Client: An arginine on one of the target's helices meets an aspartate, a tyrosine and several nonpolar side chains of my nanobody. The target is an ATP cone domain-containing protein from Clostridium thermarum.

Target sequence: MKVIKKDRSIQDFDLRKTVLSIERASDDSNESINESDAENIANSITRELNKLGINMIESYKIKDIIIKVLQELGFNGLANIYARGSKQ

Starting nanobody: QVQLQESGGGSVQAGGSLRLSCVASGSISSIASYDWYRQAPGKQRELVAGILRLGVKMYGDFVKGRFTISRDNAKNTVYLQMDSLKPEDTAVYYCAALVRRPDGPLENYWGHGTQVTVSS

Numbering is sequential along each chain, without an antibody scheme. How do the two fit together?

Consultant: All the structures and binding effects here are computed predictions, and none is measured. That arginine is target R16, which forms a salt bridge with binder D35 and a hydrogen bond with binder Y37. The binder's CDR2 lays L52, L54, V56 and M58 across a surface that includes target L15, V19, L20, I33 and A38, while its R53 pairs with target D27. CDR3 lies against target R24. Each design is compared with the best so far, which I call the reference.

Client: What does R101V do?

Consultant: Predicted binding is about unchanged. This CDR3 position only grazes target R24, as arginine or as valine. Binder L106 picks up contact with target L20, but the starting design remains the reference.

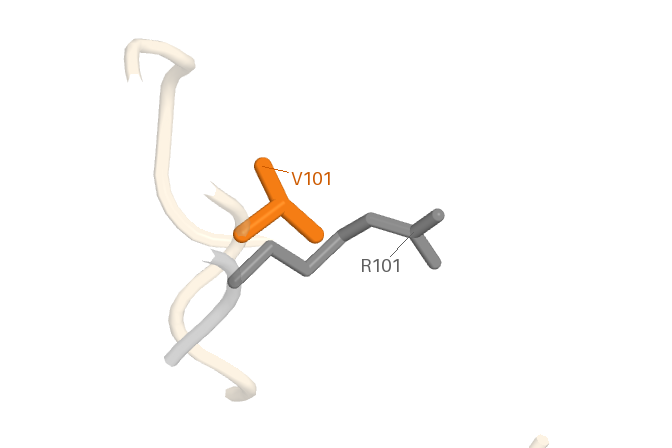
R101V, with the old side chain gray and the new one orange; target residues, blue in close-ups, are too distant to appear here. Dashes in these pictures mark polar contacts in a single prediction; the discussion ignores those that don't recur across predictions.

Client: And S33W/R53N?

Consultant: A large predicted loss. In the reference, binder S33 in CDR1 sits near target R16 and L20, and binder R53 bridges to target D27. Tryptophan may be too bulky, and asparagine gives up the charge, but the complex cannot be modelled reliably and neither substitution can be singled out.

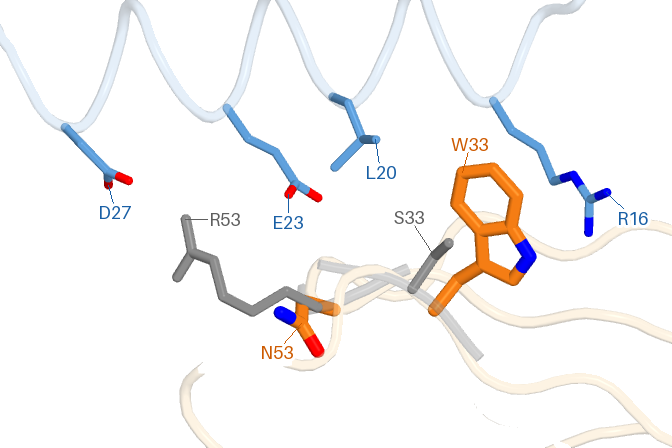
S33W/R53N with target R16, L20, E23 and D27.

Client: How about A32M/L106E?

Consultant: This pair brings a predicted gain and becomes the reference. In CDR1, methionine keeps alanine's contact with target L20 and also reaches target R24. In CDR3, a leucine that hardly met the target becomes a glutamate salt-bridged to that same arginine. Around target R16, a hydrogen bond from binder S33 replaces the one from Y37. Both added packing and charge pairing are plausible causes, and their shares are unknown.

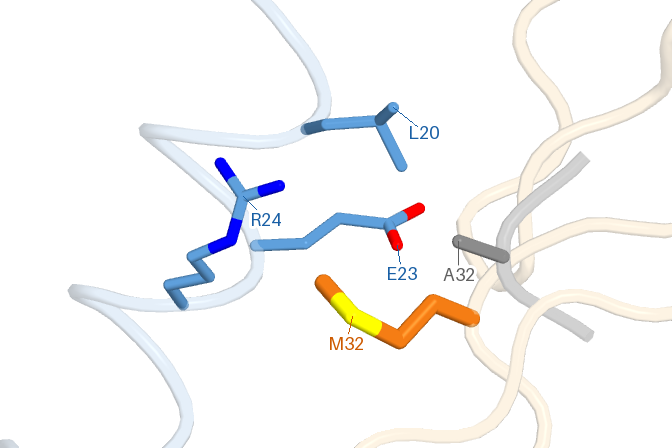
A32M with target L20, E23 and R24.

Client: What happens with M32D/L54K?

Consultant: It gives a predicted loss. Binder D32 stays against target L20 and forms a salt bridge with target R24. Binder K54 bridges to target D27 but gives up leucine's contacts with target I33 and A38 and its backbone hydrogen bond to target E23. The new charge pairs apparently do not repay what is lost.

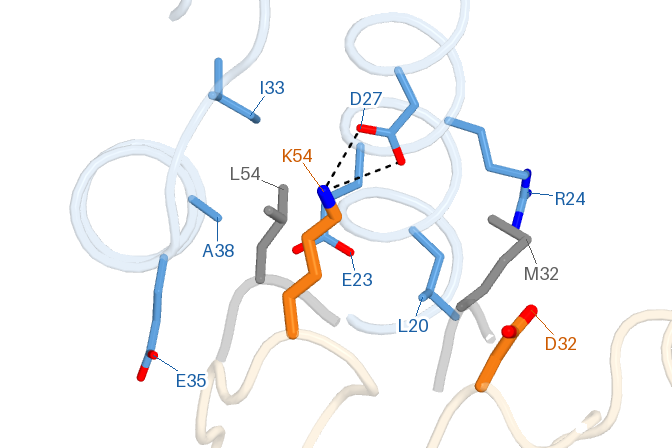
M32D/L54K with target L20, E23, R24, D27, I33, E35 and A38.

Client: And L54F/R100G?

Consultant: The predicted loss is large, and no dependable binding arrangement emerges. In the reference, binder L54 fits against target E23, I33 and A38, while R100 in CDR3 forms salt bridges with target D27 and D28. Phenylalanine may crowd the first site, and glycine removes the bridging side chain and may loosen the loop. Either could be responsible.

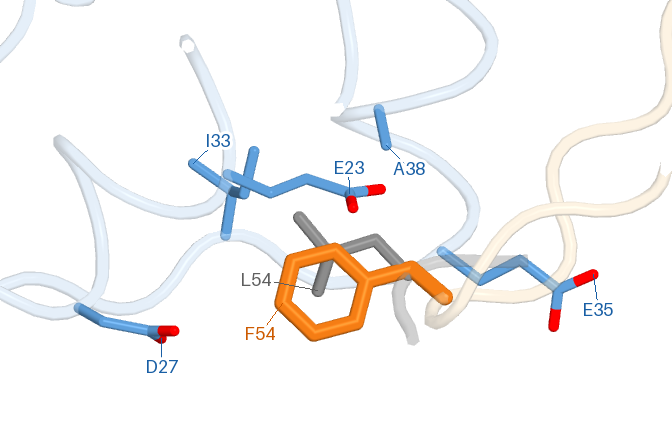
L54F with target E23, D27, I33, E35 and A38.

Client: What about L54V/M58E?

Consultant: It also causes a large predicted loss. Binder V54 keeps leucine's contacts, so suspicion falls on position 58, though it is not isolated. Methionine there lies against target L15, R16 and V19. Glutamate bridges to that arginine but leaves the nonpolar residues and sits near the like charge of target D14. The salt bridges from binder R71 to target E35 and from binder R100 to target D27 also disappear.

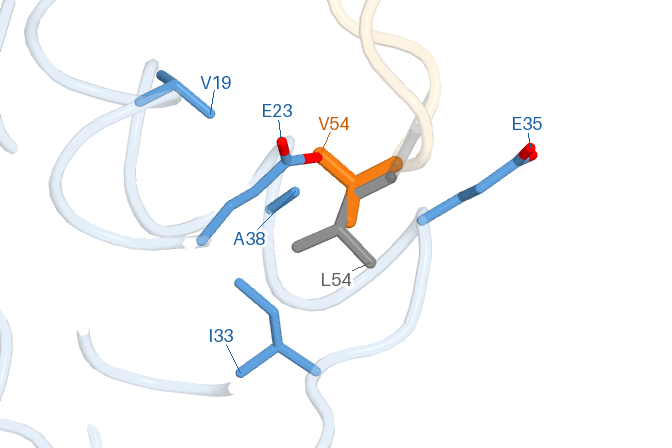
L54V with target V19, E23, I33, E35 and A38.

Client: How does M58E/L98I fare?

Consultant: A large predicted loss, with the nanobody's placement uncertain. Isoleucine might disturb the contact of binder L98, in CDR3, with target L20. However, both designs containing M58E fare badly, which suggests that a carboxylate suits the patch at target L15 and V19 poorly.

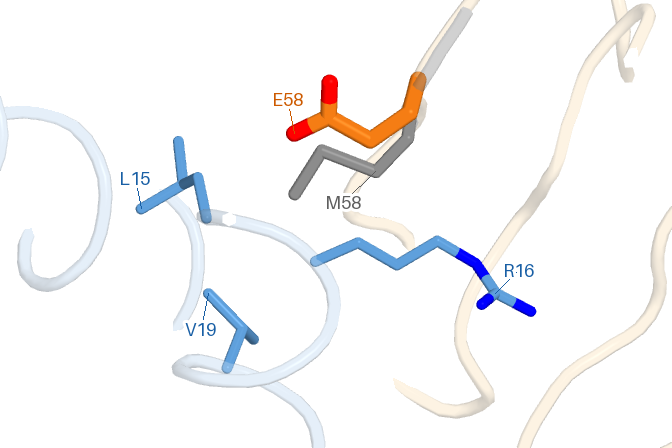
M58E with target L15, R16 and V19.

Client: What does M32D do alone?

Consultant: The result is a predicted loss. Aspartate still touches target L20 and trades methionine's packing against target R24 for a salt bridge. Hydrogen bonds from binder S33 to target R16 and from binder R53 to target E23 are lost, although binder Y37 and L52 regain contact with target R16. A charged group must shed water to enter an interface, and this bridge may not cover that cost.

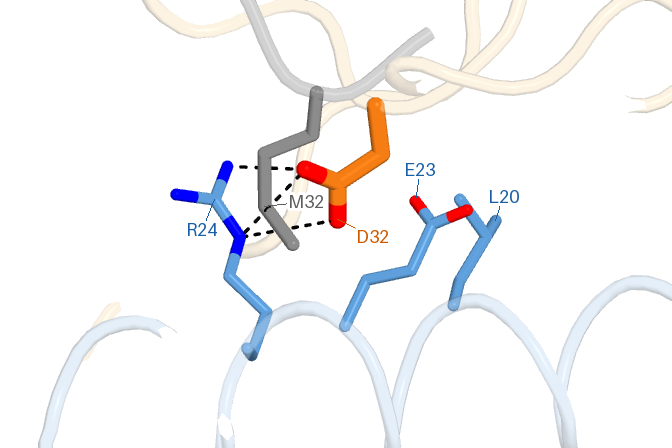
M32D with target L20, E23 and R24.

Client: And R53F?

Consultant: That substitution alone produces a large predicted loss. Binder R53 has a salt bridge to target D27 and a backbone hydrogen bond to target E23. With phenylalanine there is no trustworthy complex to inspect, but a reasonable inference is that this acidic surface favors arginine's charge and reach.

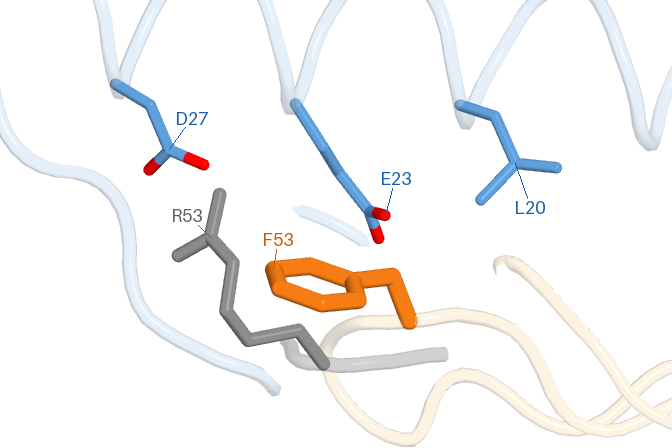
R53F with target L20, E23 and D27.

Client: What comes of L52T?

Consultant: There is little predicted change, so the reference stands. Binder L52 rests on target V19, L20 and E23. Threonine keeps the contact with target L20 and hydrogen-bonds to target E23. That bond may offset the reduced packing and the lost bridge between binder R100 and target D27.

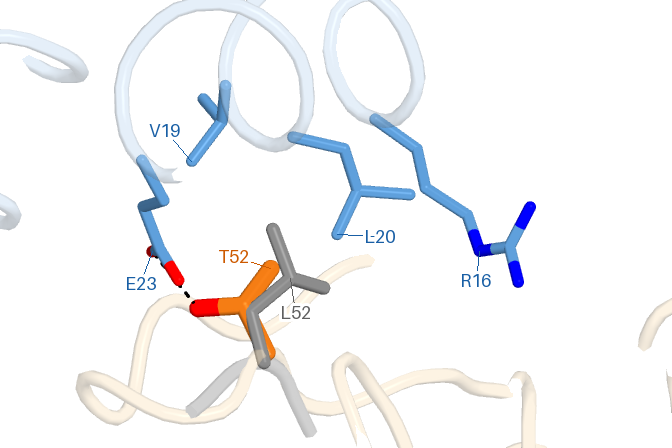
L52T with target R16, V19, L20 and E23.

Client: How about M32V/R53Y?

Consultant: This design suffers a large predicted loss and has no well-defined fit. Valine is shorter than the methionine spanning target L20 and R24, and tyrosine cannot form a salt bridge with target D27. The outcome resembles R53F, though valine may contribute.

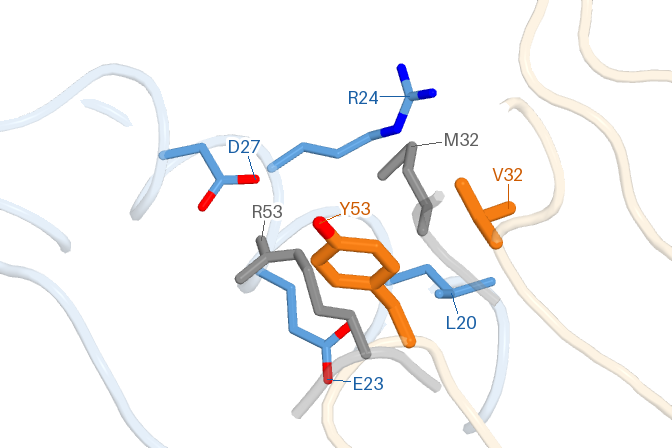
M32V/R53Y with target L20, E23, R24 and D27.

Client: And S33N?

Consultant: A large loss is predicted. Binder S33 hydrogen-bonds to target R16 in the reference. Asparagine can make hydrogen bonds too, but it is bigger, so space may be tight here. That would fit the design containing S33W, although neither complex is modelled well enough to show a clash.

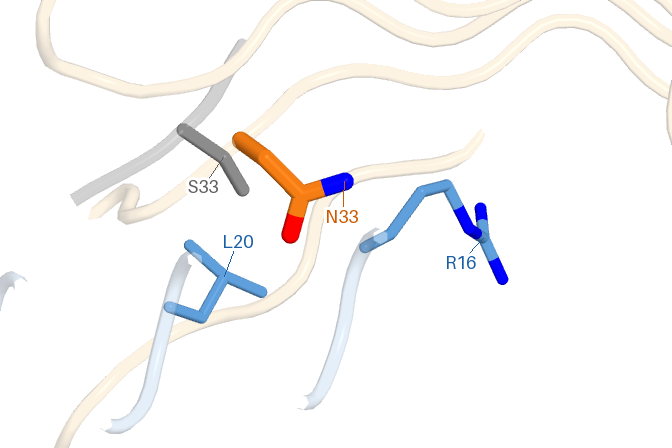
S33N with target R16 and L20.

Client: What does M32R/R53K do?

Consultant: It leads to a predicted loss. Binder R32 takes over the salt bridge to target D27 but abandons methionine's packing against target L20 and R24. Binder K53 merely brushes target E23 and E35. In this pairing, at least, keeping the positive charge does not preserve arginine's contacts.

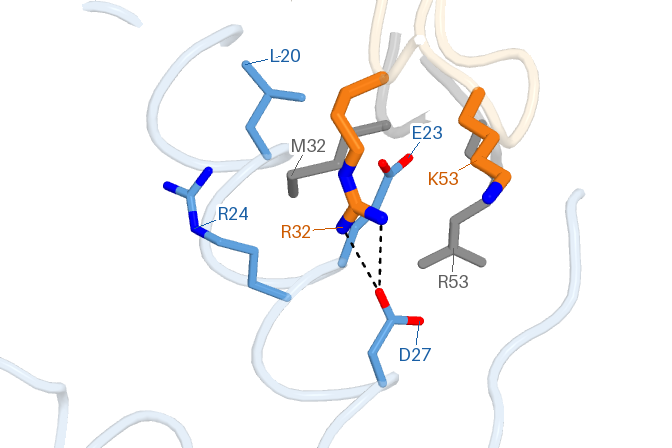
M32R/R53K with target L20, E23, R24 and D27.

Client: What about M58I?

Consultant: A predicted gain, and M58I joins A32M/L106E in the reference. Isoleucine keeps contact with target L15 and R16 and loses it with target V19, so the contacts alone do not explain the improvement. Perhaps a stiffer nonpolar side chain gives up less freedom on binding than methionine does.

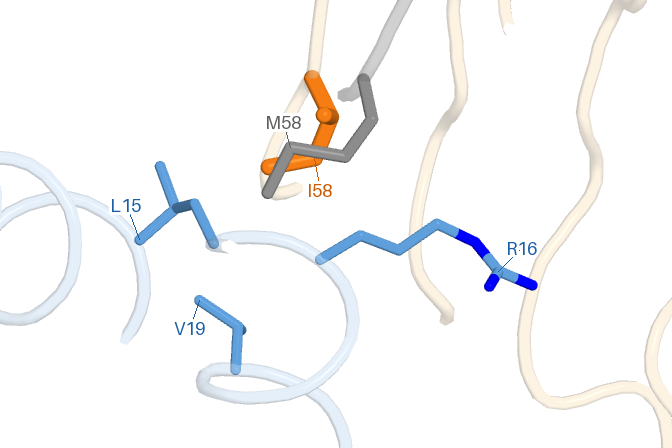
M58I with target L15, R16 and V19.

Client: And L52I?

Consultant: Here the prediction is a large loss. Isoleucine still meets target V19 and L20, but touches target R16 in place of E23. Although new polar contacts form elsewhere, binder M32 leaves target R24, binder V56 leaves target A42, and binder S33 loses its hydrogen bond. The altered shape may shift how the nanobody sits. Branching near the backbone cannot be the whole reason, since threonine shares it and is tolerated.

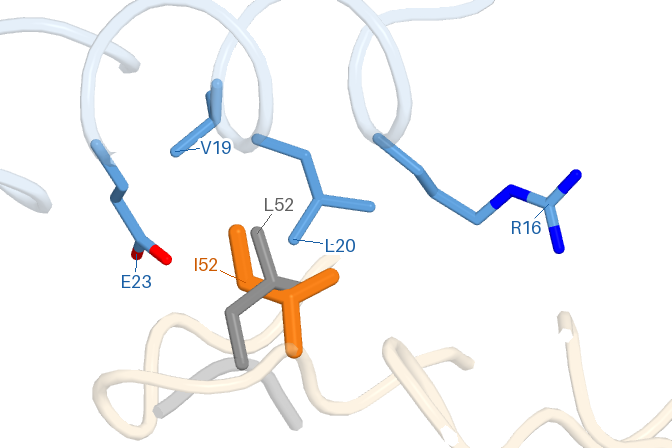
L52I with target R16, V19, L20 and E23.

Client: How does S33A fare?

Consultant: It yields a predicted gain and is carried into the reference. Serine's hydrogen bond to target R16 goes, and alanine only skims target R16 and L20. Binder L54 gains contact with target E35, while binder L52 loses contact with target E23. Taken with S33N, this suggests that small size matters more here than hydrogen bonding.

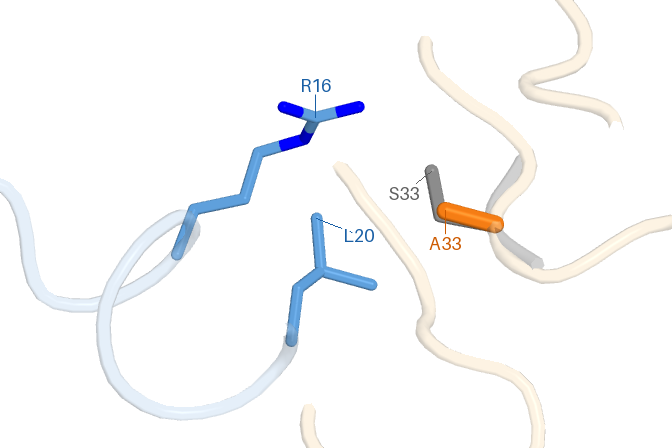
S33A with target R16 and L20.

Client: What happens with P105S?

Consultant: Predicted binding stays about level, and the reference keeps proline. Neither residue at this CDR3 position makes lasting contact with the target, which probably explains the indifference.

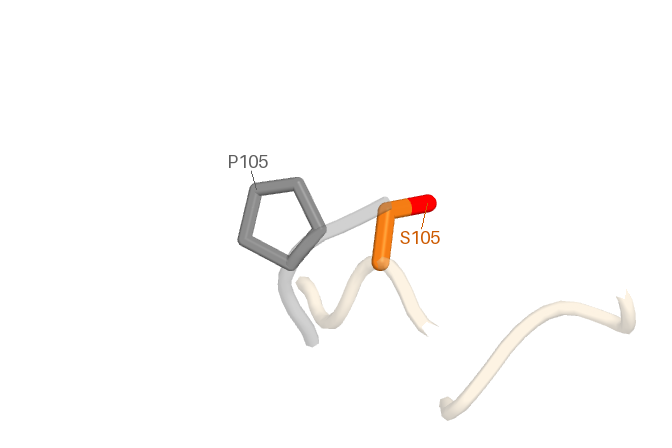
P105S, with the old binder laid onto the new pose and no target residue near enough to draw.

Client: And D35E in the binder?

Consultant: That brings a large predicted loss. Either acid at this CDR1 position forms a salt bridge with target R16. Binder L54 loses contact with target E35, while binder L52 and R53 regain contacts with target E23. These shifts do not account for so large an effect, though the longer side chain may strain the bridge's geometry.

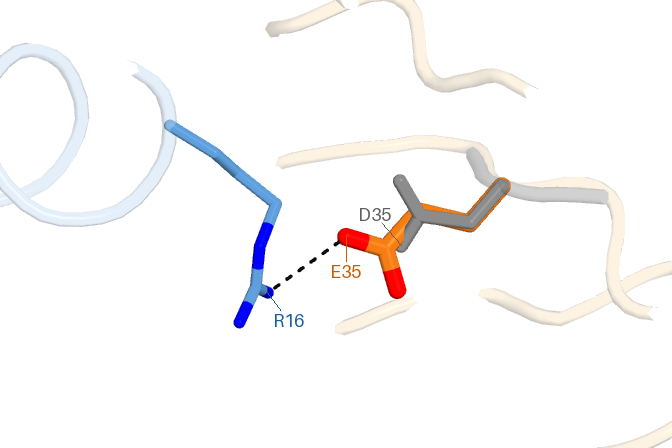
D35E with target R16.

Client: Which design is best overall?

Consultant: The one carrying A32M/S33A/M58I/L106E. It shows a large predicted gain over the start, and its interface is modelled with confidence.

Final nanobody: QVQLQESGGGSVQAGGSLRLSCVASGSISSIMAYDWYRQAPGKQRELVAGILRLGVKIYGDFVKGRFTISRDNAKNTVYLQMDSLKPEDTAVYYCAALVRRPDGPEENYWGHGTQVTVSS

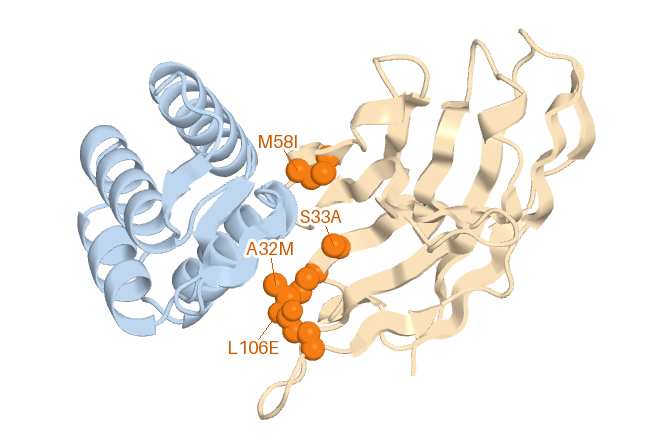
The whole final complex, with the target pale blue, the binder pale orange and the side chains that differ from the start as orange spheres.

Client: So what does this target want from a binder?

Consultant: The predictions favor nonpolar packing flanked by well-placed charges. Binder M32, L52 and L98 cover target L20, and binder I58 meets target L15 and R16. Binder L54 and V56 between them cover target V19, I33, A38 and A42. For the charges, binder D35 pairs with target R16, binder R53 with target D27, binder R100 with target D27 and D28, and binder E106 with target R24.

On the binder, they favor a very small residue at 33, with alanine the best of those tried. They argue against aromatics at 53, aspartate at 32 and probably glutamate at 58, even though those acids add salt bridges. Close chemical relatives are not safe swaps either: the predictions prefer leucine to isoleucine at 52, and aspartate to glutamate at 35.